Interviewer: The target is a halobacterial methylase involved in ubiquinone and menaquinone biosynthesis. Its site spans helices, loops and strands, mixing hydrophobic and charged side chains. The binder is a nanobody, numbered sequentially rather than by an antibody scheme.

Target: MAEITAAEAYDRWFDNNKPLFDSEAQAIEAQLPETWTEGVEIGCGTGKFSERLGISRGVEPSEPMAQLAEDRGISVEQGTAEDLPLPADAVDLAALLGVVGYVADLADVFSELARVVSPGGHAVVAFLQADGAFADLYDTAANNGGYPDTLEWGDPYPLEMAKKATWRDVETVLSGLRAVGFTDMTTTQTLTQPIAEAIHTTEAPSTGHDEGSWIVVRAVRE

Starting nanobody: QLQLVESGGGLVQAGGSLRLSCTASGFTYYMGWFRQGPGKEREFVASIDYDGSSTYYADSVKGRFTISRDNAKNTLYLQMNSLKSEDTAVYYCAAEQNPFFFSPYAARQYDYWGKGTRVTVSS

The predicted pose of the binder on its target:
């Protein structure tokens, strides 16, 4: 009898949903600077994105999640996006990947990004936008207590996670970053195809934010 | 189904102390305290992880309140010192069994809630 932890189950979800993960990772990759000296993923979870993208440091509040990330070779400090265990100007890349929907106060989080990213450094913020197809699916599934049988999703996103999200729109993210001193913002998007296709087929990213569920913002700290 | 029962609320003079308790009926990974003052929205007070190695506090209570837990008794505590009138509120125990926990500050991250215990701080 093998007992799988909740953290291991979360980690396996990415493996079981590789087309979605690859689509999301490619959109992030398109917005990463070509090189960085000190990069950190904020809310790194089990380190799936960091491993894929070559980010070697993480911040994660959940010790079981952090342990799996450390097993992947990610150097993890325990902390929250709202109160980072990093000094001012500590990094030239901070990545906030899939965290926007789960934080209490986005302004506090963005203030911390501005504090820890050195002038000229980058913030990369990836999230499911409000009113996009996937956010609508997750809200509907959470309200109904399940996903449509017709979707044929073998390992759907857990309802217990979907119901905890507060999806934010792109303009809230852009204006929040600008308010704390980020500039030169660009966006890429993916997950523009119907959900039934998106869960089975990797989609290359494109410029903009007006069609896709997954949005990635790149911003420069002035 | 996990149940949370708060106790320890009451009337206390400004500058005084109270200790709140919350007994859980089963396993919890994260536990926390939230409060709702008259005419205000529910706000975060403090949170603690399973083994007590990480604690989080609202700025308004740092240095005055201490969160702790006793896993042998499935009990969460909030020691409230140097109480102020603005601490007057109904205090709610919250808990989460899932380690998928991105923000201890967000009420929506906690699936389980007690019915609350009232604290009134008089001048």
């Amino acid at each position: 009898m093998a007992e799988i932890t909740a953290a291991e189950a979360y980690d396996r979800w990415f493996d079981n949903n590789k087309p979605l993960f690859d689509s999301e990772a490619q959109a992030i990759e398109a917005q990463l600077p070509e090189t960085w000296t000190e990069g950190v993923e904020i809310g790194c979870g089990t380190g799936k994105f960091s491993e894929r993208l070559g980010i070697s440091r993480g911040v994660e509040p959940s010790e079981p999640m952090a342990q799996l990330a450390e097993d992947r070779g990610i150097s993890v400090e325990q902390g929250t996006a709202e109160d980072l265990p990093l000094p001012a100007d500590a990094v030239d890349l901070a990545a906030l990947l899939g965290v926007v929907g789960y934080v209490a106060d986005l302004a506090d989080v963005f203030s911390e990004l501005a504090r820890v990213v050195s002038p000229g450094g980058h913030a990369v913020v990836a999230f499911l936008q409000a009113d996009g197809a996937f956010a609508d699916l997750y809200d509907t599934a959470a309200n109904n207590g399940g996903y449509p049988d017709t979707l044929e999703w073998g390992d759907p996103y857990p309802l217990e996670m979907a119901k905890k999200a507060t999806w934010r729109d792109v303009e809230t993210v852009l204006s929040g970053l600008r308010a704390v001193g980020f500039t030169d913002m660009t966006t890429t998007q993916t997950l523009t195809q119907p959900i039934a296709e998106a869960i089975h087929t990797t989609e290359a990213p494109s410029t903009g934010h007006d069609e896709g569920s997954w949005i990635v913002v790149r911003a420069v700290r002035e | 189904q996990l149940q949370l029962v708060e106790s320890g609320g009451g009337l206390v003079q400004a500058g005084g102390s109270l200790r709140l308790s919350c007994t859980a009926s089963g396993f919890t990974y994260y536990m926390g305290w939230f409060r709702q003052g008259p005419g205000k929205e529910r706000e975060f007070v403090a949170s603690i992880d399973y083994d007590g190695s990480s604690t989080y506090y609202a700025d308004s209570v740092k240095g005055r309140f201490t969160i702790s837990r006793d896993n042998a008794k499935n009990t969460l505590y909030l020691q409230m010192n140097s109480l102020k009138s603005e601490d007057t509120a109904v205090y709610y125990c919250a808990a989460e069994q899932n380690p998928f926990f991105f923000s201890p500050y967000a009420a929506r991250q906690y699936d389980y809630w007690g019915k609350g215990t009232r604290v009134t701080v008089s001048s």

Designer: Every structure and binding effect here is computed, not measured. Each round mutates the best design so far, the reference, and is judged against it.

Interviewer: Would ordering F100L give me a better binder?

Designer: Yes, it is predicted to be better and becomes the reference. In the binder's CDR3 loop, Phe100 rests against target Ala6, Tyr10, Met65 and Met161. Leucine keeps these and adds Ala7, suggesting that a smaller, branched side chain fits this hydrophobic patch more comfortably.

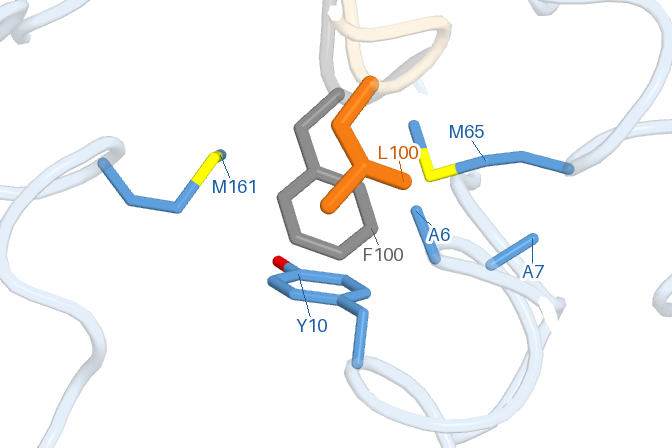
F100L beside target Ala6, Ala7, Tyr10, Met65 and Met161, with the old side chain gray, the new orange and target residues blue. In every panel, a dashed line is a polar contact in that particular model; the discussion ignores those that don't recur across predictions.

Interviewer: Does N98D disrupt association with the target?

Designer: Yes, predicted association weakens, so the reference stands. Binder Asn98 only grazes target Ala6, Glu160 and Lys164. Aspartate no longer reaches Glu160, perhaps repelled by its matching charge, and binder Asp111 loses its salt bridge to target Lys163.

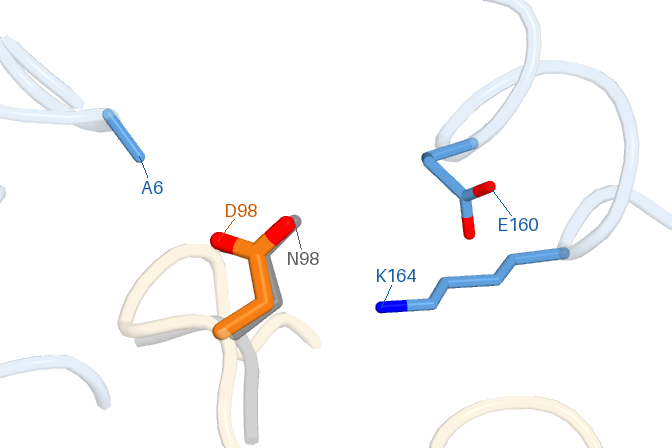
N98D with target Ala6, Glu160 and Lys164.

Interviewer: S54G: good idea or bad idea for binding?

Designer: Neither, really. Modelled binding holds about steady, and serine stays. Binder Ser54, in CDR2, gives up its hydrogen bond to target Gln78, but binder Asp49 and Ser53 bond there instead, which may compensate. Binder Leu100 also slips off target Ala6 and Ala7.

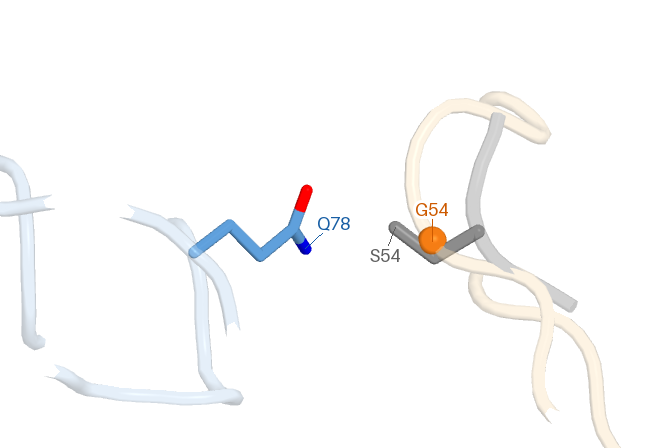
S54G with target Gln78.

Interviewer: Does Y50G+N98D+L100F hold on as well as the reference?

Designer: No, it is predicted to hold on far less well. Binder Asp98 sits near the like-charged target Glu160, while binder Phe100 loses target Ala7 but gains Glu160 and a backbone hydrogen bond to Lys164. Binder position 50 has no lasting contact either way, though glycine might loosen CDR2. The blame can't be apportioned.

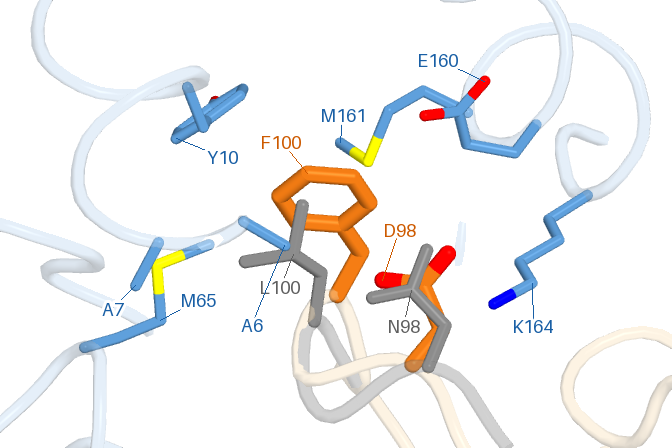
L100F and N98D with target Ala6, Tyr10, Glu160, Met161 and Lys164.

Interviewer: Could P99G+Y105R+R108N boost affinity?

Designer: No, computed affinity falls sharply. Within the binder's CDR3, Gly99 loses proline's packing against target Ala6, Arg105 loses tyrosine's against target Thr80, and Asn108 trades arginine's hydrogen bonds to target Ala165 and Thr166 for one to the Lys164 backbone. Gains elsewhere apparently fall short, and no single mutation can be blamed.

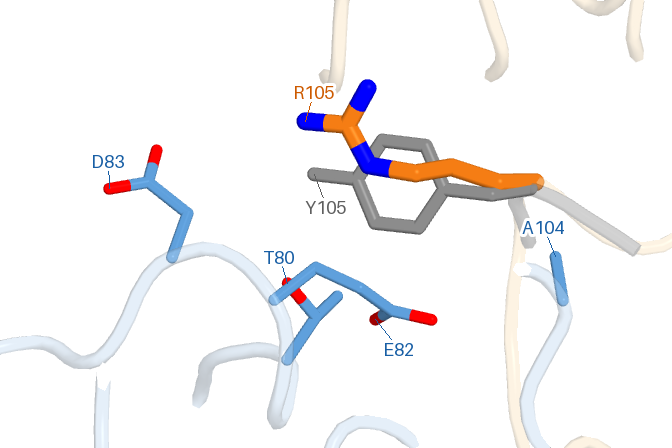
Y105R with target Thr80, Glu82, Asp83 and Ala104.

Interviewer: Suppose I introduce L100W. What happens to binding?

Designer: Predicted binding decreases, so leucine stays. Tryptophan keeps target Tyr10 and Met161 and reaches Glu160, but abandons Ala6, Ala7 and Met65. Its double ring is probably too bulky to settle where leucine does.

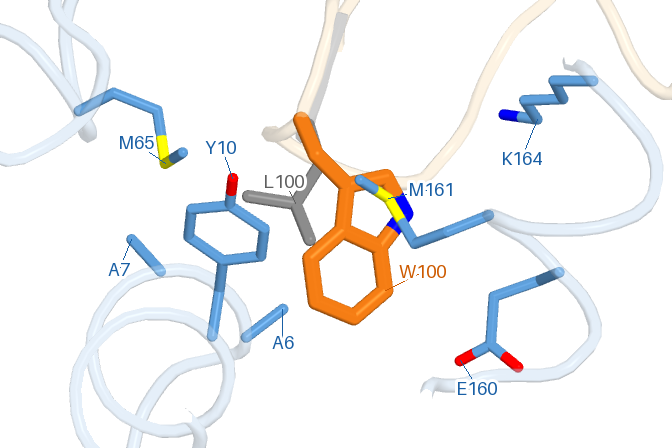
L100W with target Ala6, Ala7, Tyr10, Met65, Glu160 and Met161.

Interviewer: Would Y29F give me a better binder than I have now?

Designer: No, a worse one, by prediction. Binder Tyr29, in CDR1, leans on target Pro64, whereas phenylalanine finds no stable contact. The hydroxyl may help position the ring. Farther off, binder Leu100 loses target Ala6 and Ala7, and the salt bridge to target Lys163 goes.

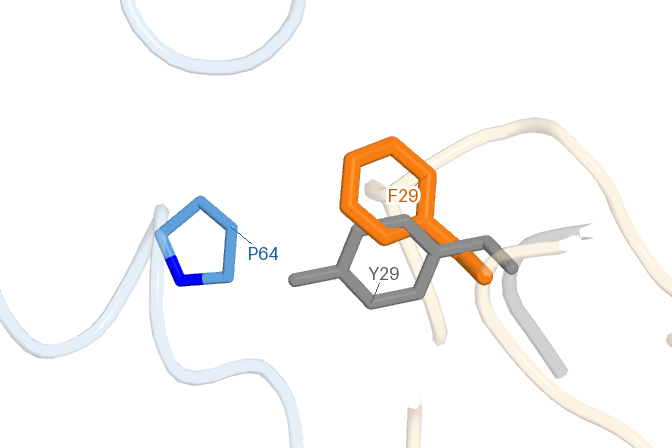
Y29F with target Pro64.

Interviewer: Does Y105W disrupt the association?

Designer: Yes, severely, in the prediction. Binder Tyr105 lies against target Thr80 and Glu82. With tryptophan, the binder can't be placed reliably, so there are no new contacts to interpret. The larger ring may simply not fit.

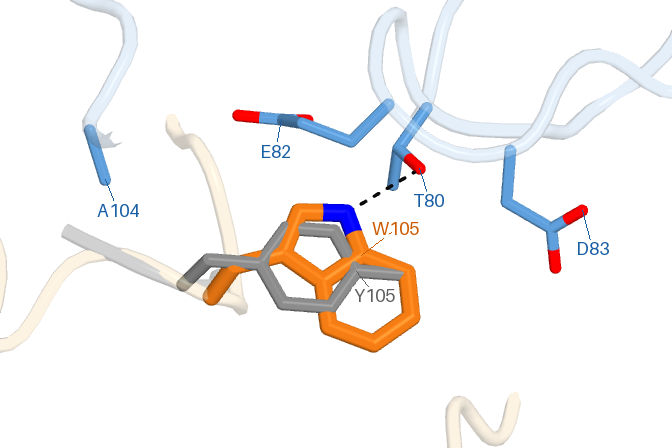
Y105W with target Thr80, Glu82, Asp83 and Ala104.

Interviewer: Is F101S+S103R+Y105F a good idea or a bad one?

Designer: A bad one; expected binding drops steeply. In the reference, binder Phe101 skims the target around Pro61, binder Ser103 hydrogen-bonds to target Glu82, and binder Tyr105 covers target Thr80 and Glu82. The variant's placement is uncertain, so crowding by the long arginine is only one possible cause.

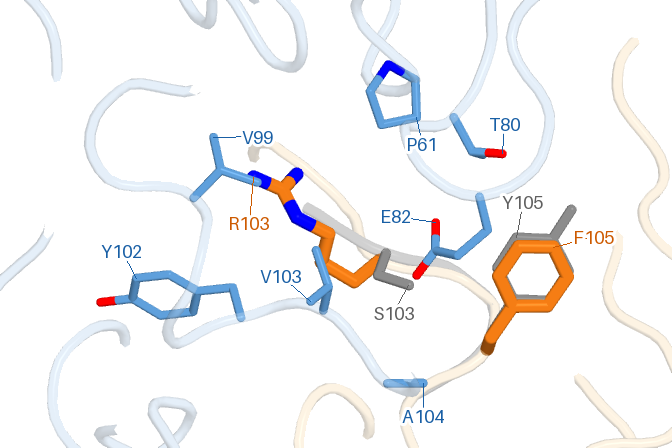
S103R and Y105F laid onto the reference's pose, with target Thr80, Glu82, Val103 and Ala104.

Interviewer: Does the Y29P variant still hold on as well?

Designer: No, its modelled grip is weaker. Like phenylalanine, proline loses target Pro64. New hydrogen bonds from binder Asp49 and Tyr50 to target Gln78 and Glu63, respectively, don't appear to replace what the tyrosine provides.

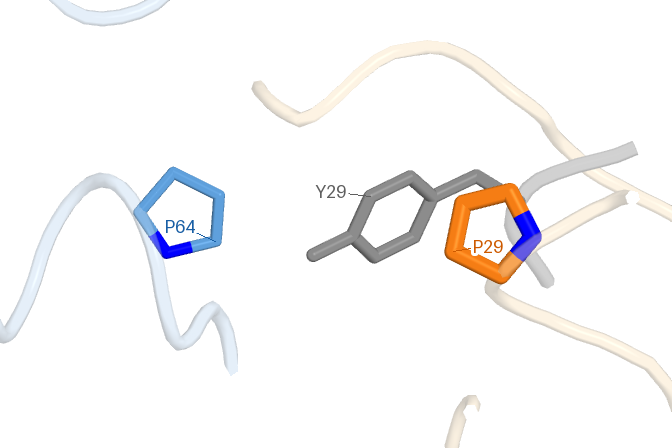
Y29P with target Pro64.

Interviewer: Could D111K boost binding?

Designer: No, it is expected to reduce binding. Binder Asp111, late in CDR3, pairs with target Lys163, while lysine merely brushes target Glu160. Reversing the charge removes the salt bridge and probably brings repulsion from target Lys163 and Lys164.

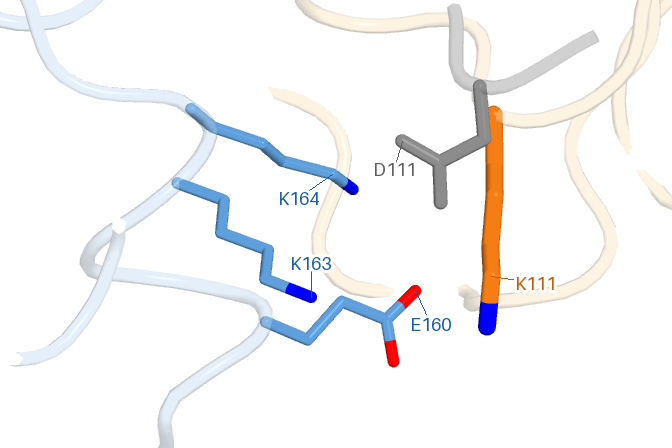
D111K with target Glu160, Lys163 and Lys164.

Interviewer: What happens if I introduce P99G alone?

Designer: Predicted binding increases, and P99G joins F100L in the reference. Glycine keeps the backbone hydrogen bond to target Ser62, while binder Asn98 takes over the packing against target Ala6. Binder Leu100 gains target Glu160 and a backbone hydrogen bond to Lys164. A more flexible loop may settle better, outweighing the lost contacts with target Ala7 and Lys163.

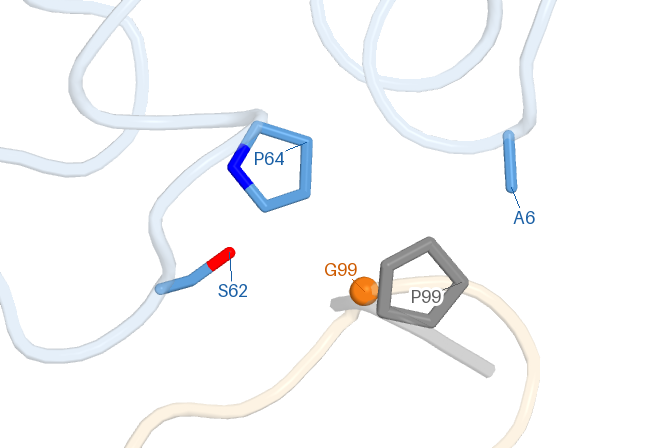
P99G with target Ala6, Ser62 and Pro64.

Interviewer: Would ordering S54N+G99R+Y105R get me a better binder?

Designer: No, the prediction is far worse. Binder Asn54 still touches target Gln78, and binder Arg105 even gains a hydrogen bond to target Thr80 and a salt bridge to Asp83. But binder positions 99 and 100 lose their backbone bonds to target Ser62 and Lys164. Those may matter more, though the mutations' effects aren't separable.

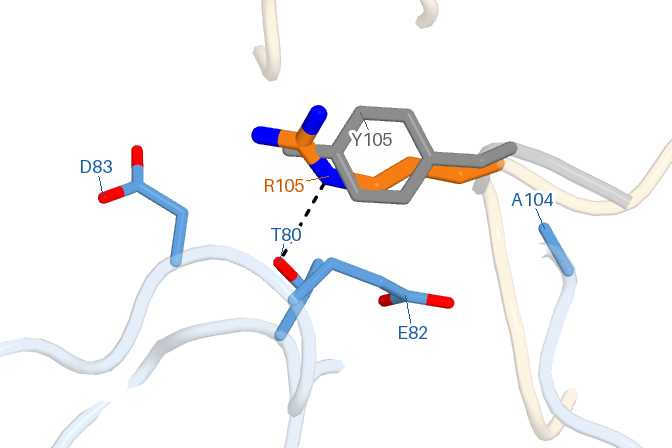
Y105R beside target Thr80, Glu82, Asp83 and Ala104.

Interviewer: Does R108Y disrupt association?

Designer: Yes, computed association is much weaker. Binder Arg108 lies along target Lys164 and hydrogen-bonds to the Ala165 backbone. Tyrosine keeps the packing but bonds to the backbone of target Val103 instead. A rigid ring probably can't reproduce arginine's flexible reach.

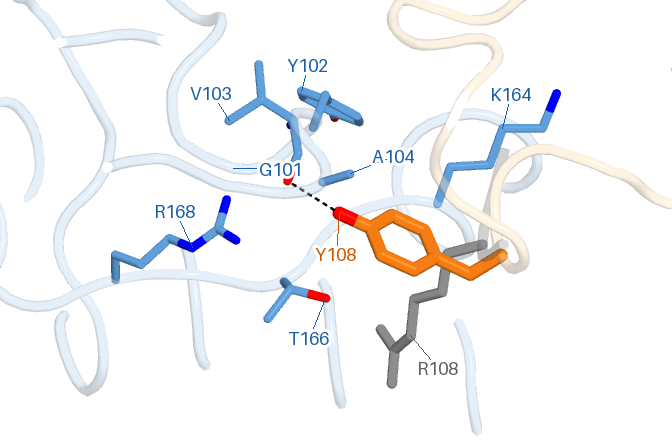
R108Y with target Tyr102, Val103, Lys164 and Thr166.

Interviewer: Y30L+D51S+S54G: good idea or bad?

Designer: Good idea; predicted affinity rises greatly, making this the reference. Binder Asp51 faces the like-charged target Glu63, whereas serine hydrogen-bonds to it, as binder Tyr29 now does too. Binder Leu30 gives up tyrosine's bonds to the backbone of target Pro61 and Glu63, and binder Gly54 hardly reaches target Gln78. Relieved repulsion is plausible, especially as S54G alone changes little in an earlier reference, but no round isolates D51S from Y30L.

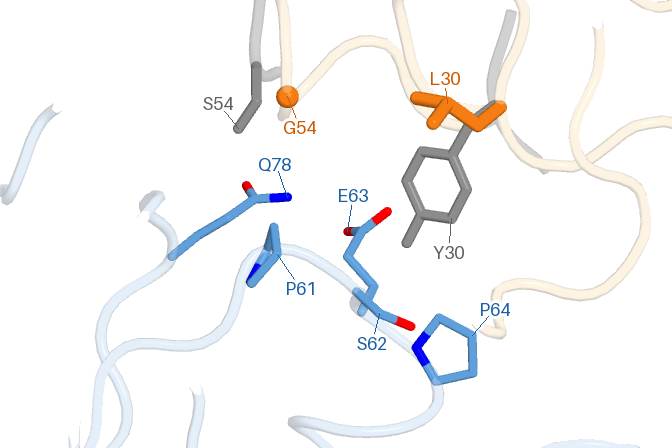
Y30L and S54G with target Pro61, Glu63, Pro64 and Gln78.

Interviewer: Which design is best overall?

Designer: The one carrying Y30L+D51S+S54G+P99G+F100L, predicted to bind far better than the start, with a confidently modelled interface.

Its sequence: QLQLVESGGGLVQAGGSLRLSCTASGFTYLMGWFRQGPGKEREFVASIDYSGSGTYYADSVKGRFTISRDNAKNTLYLQMNSLKSEDTAVYYCAAEQNGLFFSPYAARQYDYWGKGTRVTVSS

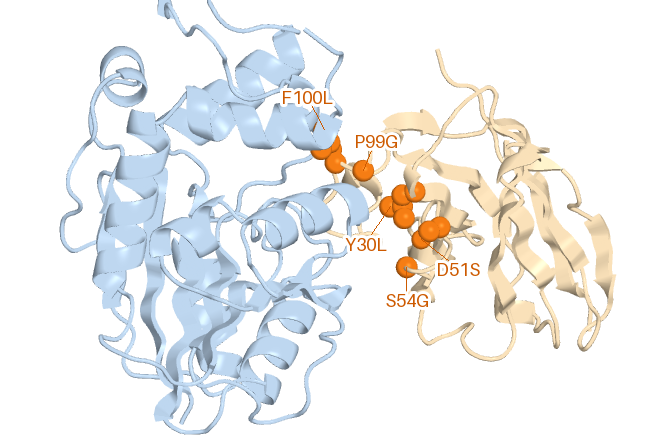
The whole final complex, target pale blue and binder pale orange, with side chains that differ from the start as orange spheres.

Interviewer: So what does this target want from a binder?

Designer: The predictions favor an interface carried mainly by CDR3. They prefer flexible glycine at binder position 99, its backbone bonded to target Ser62, and leucine over an aromatic at 100, against target Ala6 and Met161. They favor keeping binder Tyr105 on target Thr80 and Glu82, binder Arg108 reaching the target Ala165 backbone, and acidic binder Asp111 by the target's lysines. Binder Phe102 adds hydrophobic packing, though no round tests it.

Outside CDR3, they favor binder Tyr29 on target Pro64 and, less certainly, a small neutral hydrogen-bond donor at binder position 51, facing target Glu63. They disfavor tryptophan at binder positions 100 and 105, tyrosine at 108, an acid at 98 near target Glu160, and a positive charge at 111.